The target is the UPF0235 protein DCY98_01505 from unclassified Nitrospinota.

Target sequence: MVLNLKEDKNGVVFTVKVQPRSSKNEICGIYGDAVKIKLTSPPVEGEANESLINFLSKSLNICKGQIEIIGGHKSKNKLIKMRGVKRERIEECLKQ

Starting minibinder: MSPAERRVRRLTREAAYLLRHAEEEGDDEPWFRTSREIFRVLNQMPNSDGLLEEFVEAVRAAQ

Computed backbone of the complex, before any changes:
Amino acid sequence: MVLNLKEDKNGVVFTVKVQPRSSKNEICGIYGDAVKIKLTSPPVEGEANESLINFLSKSLNICKGQIEIIGGHKSKNKLIKMRGVKRERIEECLKQ
Amino acid sequence: MSPAERRVRRLTREAAYLLRHAEEEGDDEPWFRTSREIFRVLNQMPNSDGLLEEFVEAVRAAQ
Repeated sequence: MVLNLKEDKNGVVFTVKVQPRSSKNEICGIYGDAVKIKLTSPPVEGEANESLINFLSKSLNICKGQIEIIGGHKSKNKLIKMRGVKRERIEECLKQ
Repeated sequence: MSPAERRVRRLTREAAYLLRHAEEEGDDEPWFRTSREIFRVLNQMPNSDGLLEEFVEAVRAAQ
């Protein structure tokens, strides 16, 4: 299955699937067409969304201001925009 | 306007409509399915930057 991702000159937009209440924060790889991410946070919308942004910022070594949840704020399936990030950077994180 | 551009703009309007109504259903699967179709088309186009931005703005506005 191919990751649902589109790159343009400004960055990337892609799909994430969040699993809350996990034992650790973790990028699990591609599940279907999304990057599966485990978070320790409870499934409370604001907490989970903030935890996701913090984790992605650290994992990709980019500023939180480069990361936006553009859709799926109340869902485990989220559409993420990252400014100034290329597809290759996402793929590198998936290898780890 | 090319057929691919026309298709993306139609799907973008559909995705925004579905997103605005997802709260009533409690189910966001239809708009995510539409978003996946949009990305499939965009990834086949040689230049789609403006259309991606249109989609992102439409999603932002629907919330």

All structures and binding outcomes described here are computed predictions, and none has been measured.

## Step 1: Position 42

Mutating the binder's leucine 42 to lysine makes predicted binding far weaker. Leu42, on helix 2, rests against the target's Lys6. The mutant cannot be placed on the target reliably, so repulsion between the two lysines is only a plausible explanation. The starting sequence remains the working design.

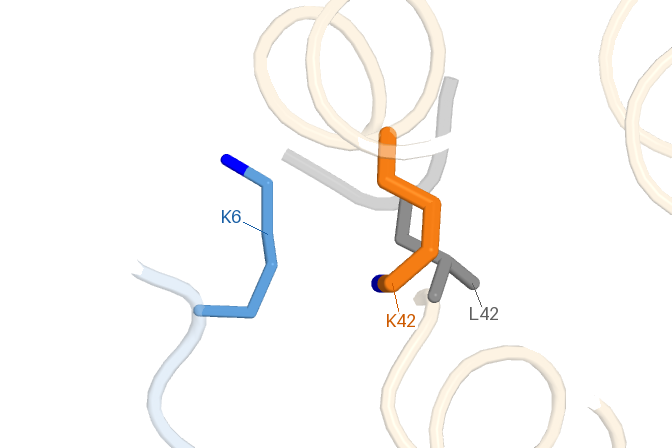
Leucine 42 to lysine beside target Lys6, with the old side chain in gray, the new one in orange and target residues in blue. The close-ups each come from a single predicted structure, whose polar contacts are dashed; the description keeps to bonds found in a majority of the models.

## Step 2: Position 32

Phenylalanine 32 to alanine, on helix 2, is predicted to be tolerated. The ring lies against target Thr15, Asn77 and Lys78, whereas alanine reaches only Asn77. New hydrogen bonds from binder Asp28 to target Lys76 and Asn77 may offset the loss. With no net gain, Phe32 stays.

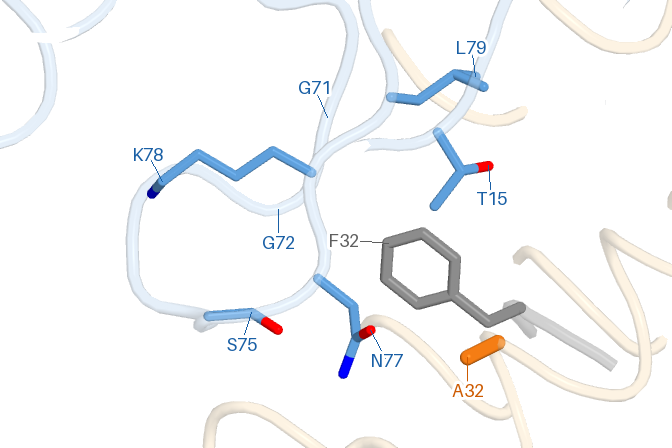
Phenylalanine 32 to alanine, with target residues including Thr15, Asn77 and Lys78.

## Step 3: Position 42

Leucine 42 to tyrosine ranks far lower than the working design. Tyrosine still meets target Lys6, but binder Phe32, Arg36 and Asn43 lose their respective contacts with target Lys78, Asn4 and Leu5. The bulkier ring may disturb how helix 2 sits.

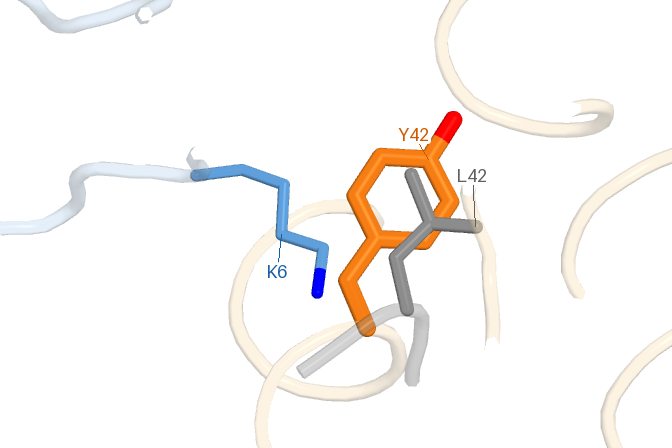
Leucine 42 to tyrosine beside target Lys6.

## Step 4: Position 60

On helix 3, arginine 60 to lysine leaves predicted binding about the same. Lysine preserves the salt bridge to target Glu68, adds packing against Glu68 and Ile70, and avoids arginine's close approach to the target's positive Lys81. Either positive side chain appears to serve, and Arg60 is retained.

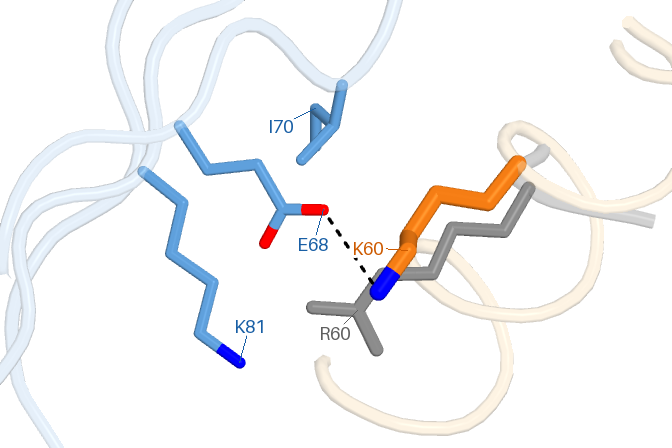
Arginine 60 to lysine among target Glu68, Ile70 and Lys81.

## Step 5: Position 52

The predicted effect of leucine 52 to aspartate is strongly negative. From helix 3, leucine nestles against target Lys6, Asp8 and Val13. Aspartate keeps the Lys6 contact but loses Val13 and brings its negative charge near Asp8. Lost hydrophobic packing and repulsion probably both contribute.

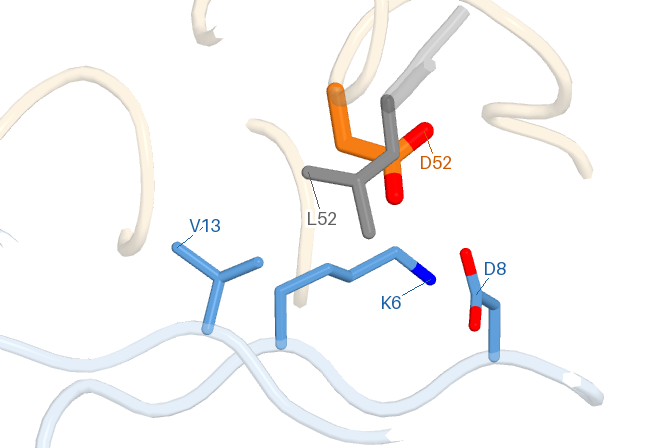
Leucine 52 to aspartate among target Lys6, Asp8 and Val13.

## Step 6: Position 39

Phenylalanine 39 to tryptophan is expected to hurt badly. Phe39 projects from helix 2 into a patch formed by target Asn4, Leu5, Lys6, Val13 and Leu79. Tryptophan reaches all but Leu5, and binder Asn43 loses its hydrogen bond to that same residue. The double ring may be too large to fit without displacing its neighbours.

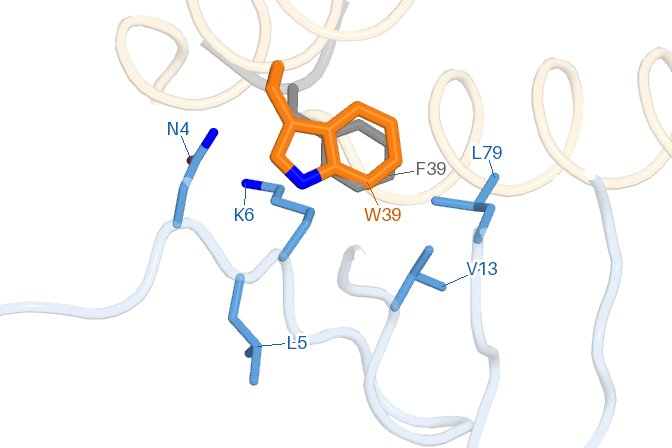
Phenylalanine 39 to tryptophan with target Asn4, Leu5, Lys6, Val13 and Leu79.

## Step 7: Position 23

With glutamate 23 mutated to aspartate, the design ranks about level. Glu23, on helix 1, forms a salt bridge with target Lys74, while the shorter aspartate makes no lasting contact. That bridge seems to contribute little, and the mutation is not adopted.

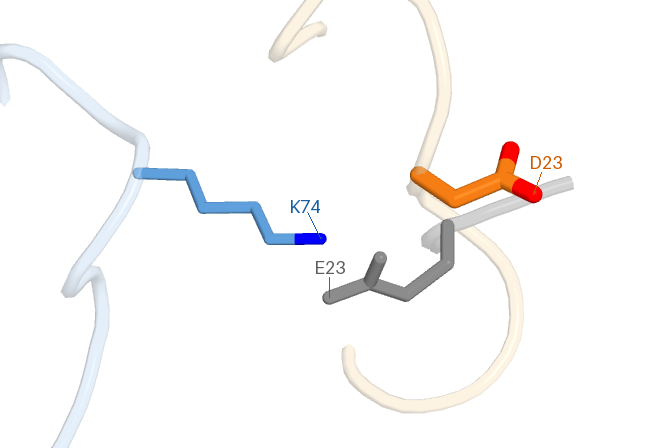
Glutamate 23 to aspartate, shown with target Lys74.

## Step 8: Position 43

Asparagine 43 to threonine, on helix 2, is predicted to be damaging. Asparagine hydrogen bonds to the backbone of target Leu5, whereas threonine merely grazes target Lys6. Its hydroxyl probably sits too close to the helix to replace the amide.

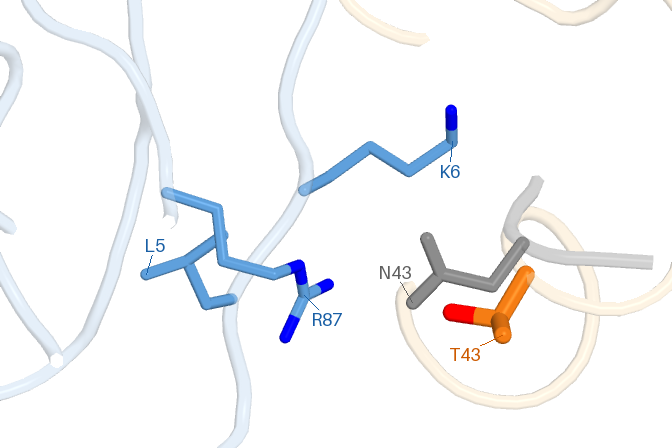
Asparagine 43 to threonine with target Leu5, Lys6 and Arg87.

## Step 9: Position 39

Predicted binding is much weaker after mutating phenylalanine 39 to tyrosine. The ring keeps target Asn4 and Val13 but loses Leu5, Lys6 and Leu79, and binder Asn43 again loses its hydrogen bond. Tyrosine adds only a hydroxyl, which suggests that this largely nonpolar patch has no suitable place for one.

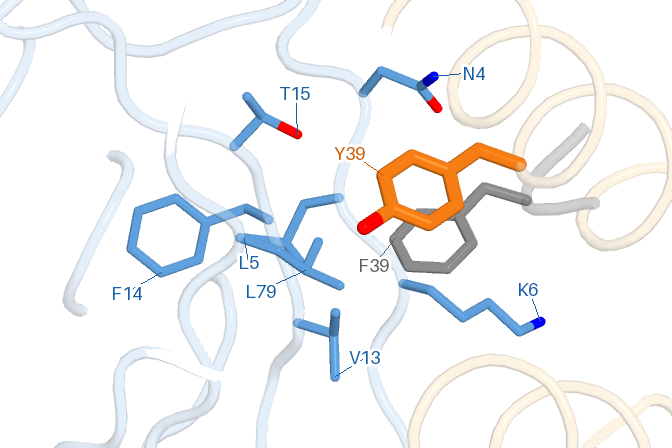
Phenylalanine 39 to tyrosine, with target residues including Asn4, Val13 and Leu79.

## Step 10: Position 36

Arginine 36 to lysine, on helix 2, has a neutral predicted effect and is not kept. Both side chains touch target Asn4, but lysine gives up the salt bridge to target Asp33. Either the bridge matters little or new contacts compensate, such as a hydrogen bond from binder Asn43 to target Arg87.

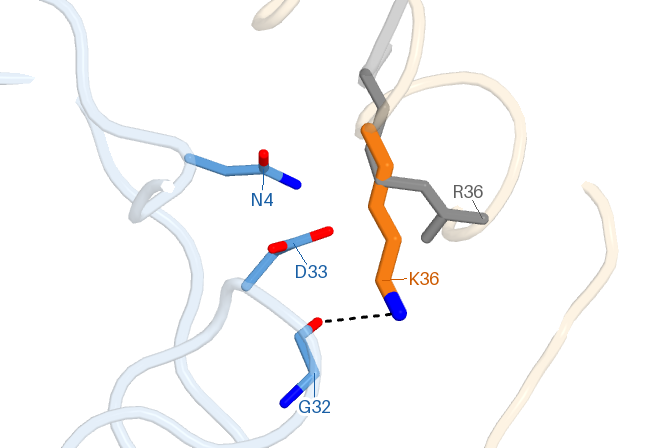
Arginine 36 to lysine with target Asn4, Gly32 and Asp33.

## Step 11: Position 43

Asparagine 43 to glutamine ranks lower than the working design. The longer amide keeps the hydrogen bond to the backbone of target Leu5 and also reaches that of Leu3. Helix 3 gains packing, although binder Trp31 loses target Leu79. These contacts do not readily explain the decline.

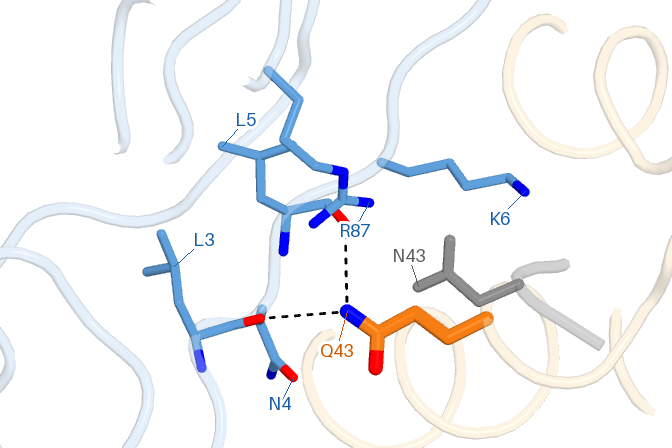
Asparagine 43 to glutamine, with target residues including Leu3 and Leu5.

## Step 12: Position 48

Serine 48 to tryptophan, in the loop between helices 2 and 3, is expected neither to help nor to hurt. A hydrogen bond to target Lys6 gives way to packing against the same residue, with mixed gains and losses elsewhere. The loop apparently has room for bulk, but Ser48 stays.

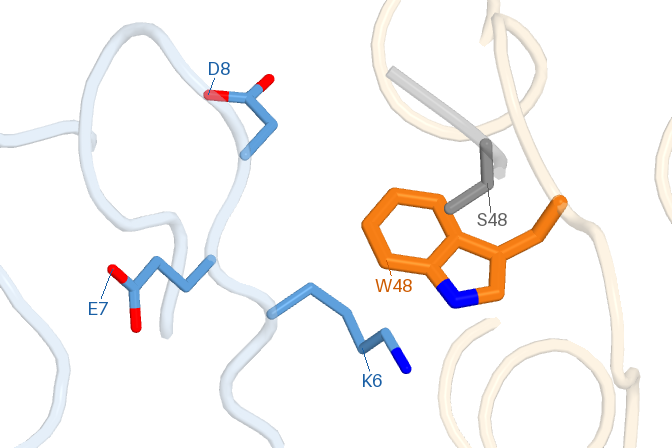
Serine 48 to tryptophan with target Lys6, Glu7 and Asp8.

## Step 13: Position 56

Valine 56 to isoleucine, on helix 3, is predicted to be tolerated without benefit. Both side chains branch next to the backbone and touch only target Ile70, so the extra carbon finds no new partner. The working design is unchanged.

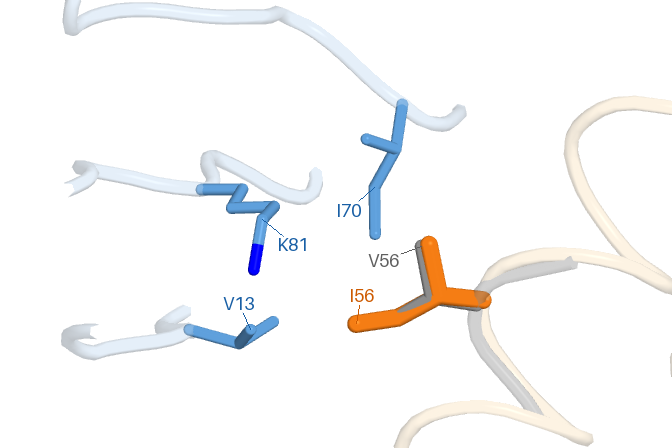
Valine 56 to isoleucine with target Val13, Ile70 and Lys81.

## Step 14: Position 39

For phenylalanine 39 to glutamine, the predicted effect is negative. Glutamine forms a hydrogen bond with target Thr15 but loses all the ring's packing, including that against target Val13 and Leu79. The new polar contact seems insufficient to replace a broad hydrophobic one.

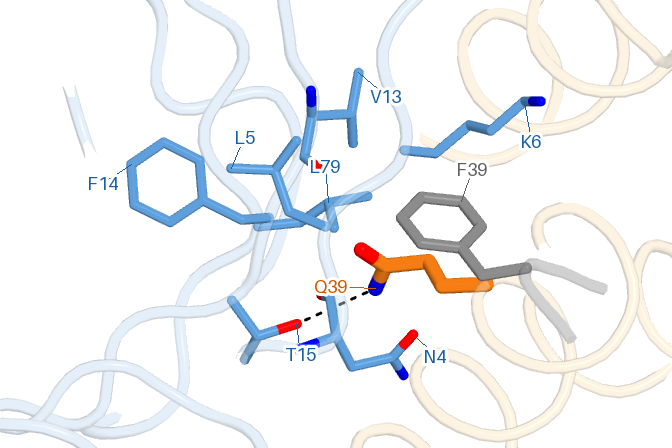
Phenylalanine 39 to glutamine, with target residues including Val13, Thr15 and Leu79.

## Step 15: Position 39

Mutating phenylalanine 39 to histidine gives a design that ranks far lower. Of the target patch that phenylalanine covers, histidine touches only Asn4. A smaller, more polar ring appears to be a poor match for target Val13 and Leu79, even though it is aromatic.

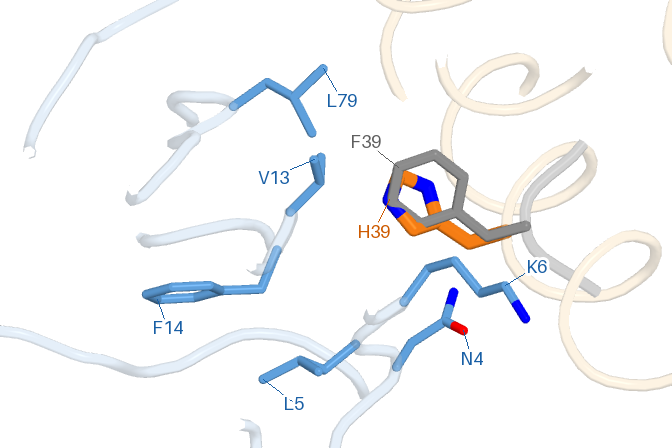
Phenylalanine 39 to histidine, with target residues including Asn4, Val13 and Leu79.

## Step 16: Position 56

Valine 56 to leucine makes predicted binding stronger. Valine touches only target Ile70, while leucine spans Ile70 and Val13. Binder Val59 and Arg60 also settle against target Ile70, and binder Gln63 against target Gly71, though binder Leu52 loses its Val13 contact. Leucine branches farther from the backbone than the equally sized isoleucine, so shape probably matters more than bulk. Leu56 joins the working design.

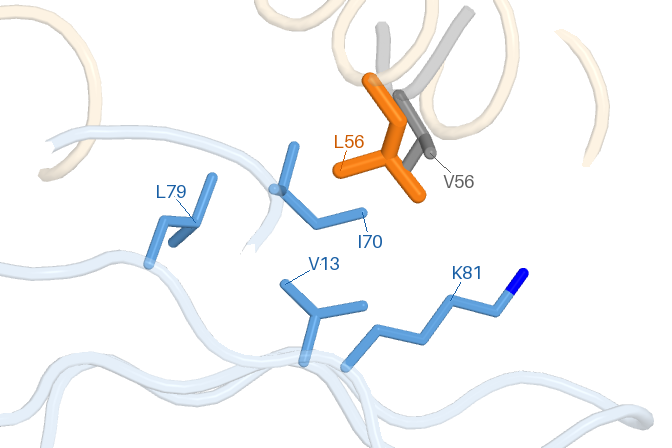
Valine 56 to leucine with target Val13, Ile70, Leu79 and Lys81.

## Step 17: Position 39

Phenylalanine 39 to glutamate is predicted to be severely damaging. In place of the ring's close packing, glutamate only brushes target Asn4, Val13, Thr15 and Leu79. The binder shifts, and its distant Gln63 loses contacts with target Gly72 and His73. The cost of burying a charge among hydrophobic residues is a likely cause, and Phe39 stays.

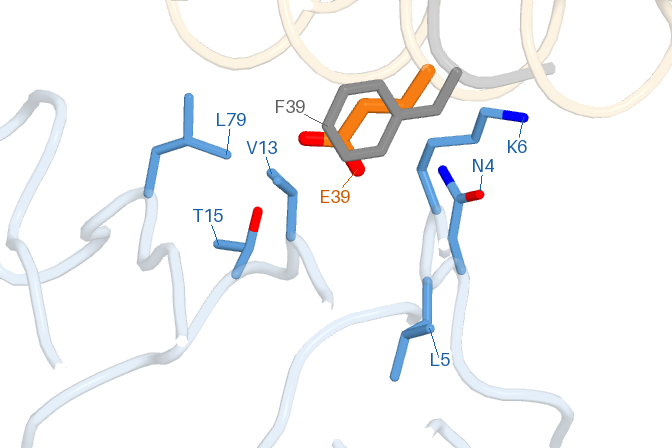
Phenylalanine 39 to glutamate, with target residues including Asn4, Val13, Thr15 and Leu79.

## Step 18: Position 36

Arginine 36 to glutamine ranks far higher than the working design. Glutamine gives up the salt bridge to target Asp33 but still touches that residue. It also lies against target Thr15 and hydrogen bonds to it, while its backbone bonds to target Asn4.

Nearby, binder Asp28 and Glu29 gain hydrogen bonds to target Asn77, and Glu29 forms a salt bridge with target Lys17, though binder Phe39 loses target Leu5. Since lysine brings no gain here, a shorter, neutral amide may let helix 2 sit more favorably. Gln36 is carried forward.

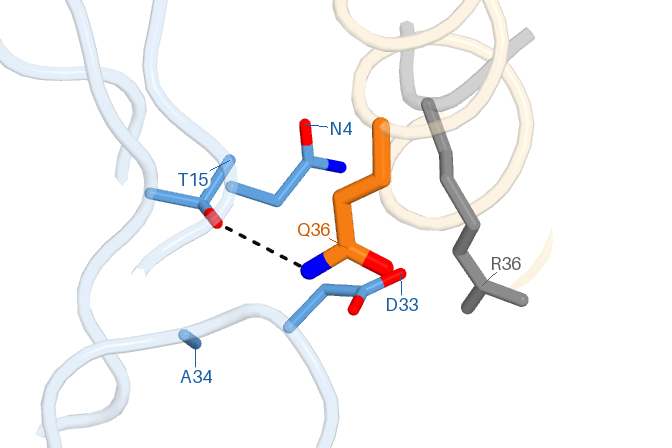
Arginine 36 to glutamine with target Asn4, Thr15, Asp33 and Ala34.

## The resulting design

The best design combines valine 56 to leucine with arginine 36 to glutamine. It ranks far higher than the start, and its interface is predicted with confidence.

Final sequence: MSPAERRVRRLTREAAYLLRHAEEEGDDEPWFRTSQEIFRVLNQMPNSDGLLEEFLEAVRAAQ

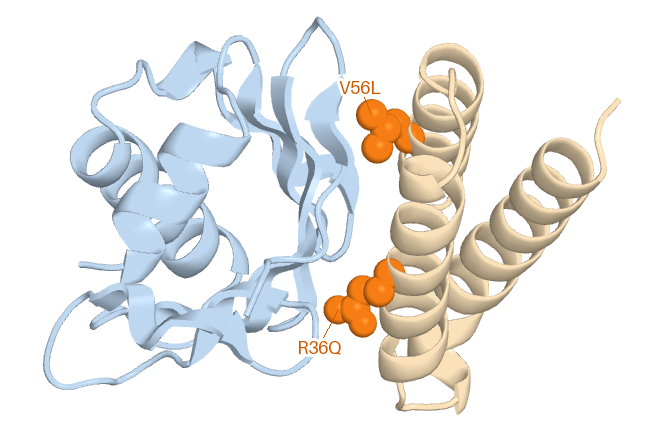
The final complex, with the target in pale blue, the binder in pale orange and the mutated Gln36 and Leu56 side chains as orange spheres.

## What this target wants

The predictions favor a hydrophobic face, built from binder helices 2 and 3, over target Val13, Ile70 and Leu79. Phenylalanine suits binder position 39, where every larger, more polar or charged replacement tried ranks lower. Leucine is favored at 42 beside target Lys6, at 52 beside target Asp8 and Val13, and at 56, where it bridges target Val13 and Ile70.

Around this core, the predictions favor neutral amides of particular lengths: glutamine at 36 to reach target Thr15, and asparagine at 43 for the backbone of target Leu5. Binder positions 23, 32, 48 and 60 each tolerate the one substitution tried, without benefit.

The changes to avoid, according to the predictions, are replacing Phe39, placing lysine or tyrosine at 42, putting aspartate at 52, and exchanging Asn43 for threonine or glutamine.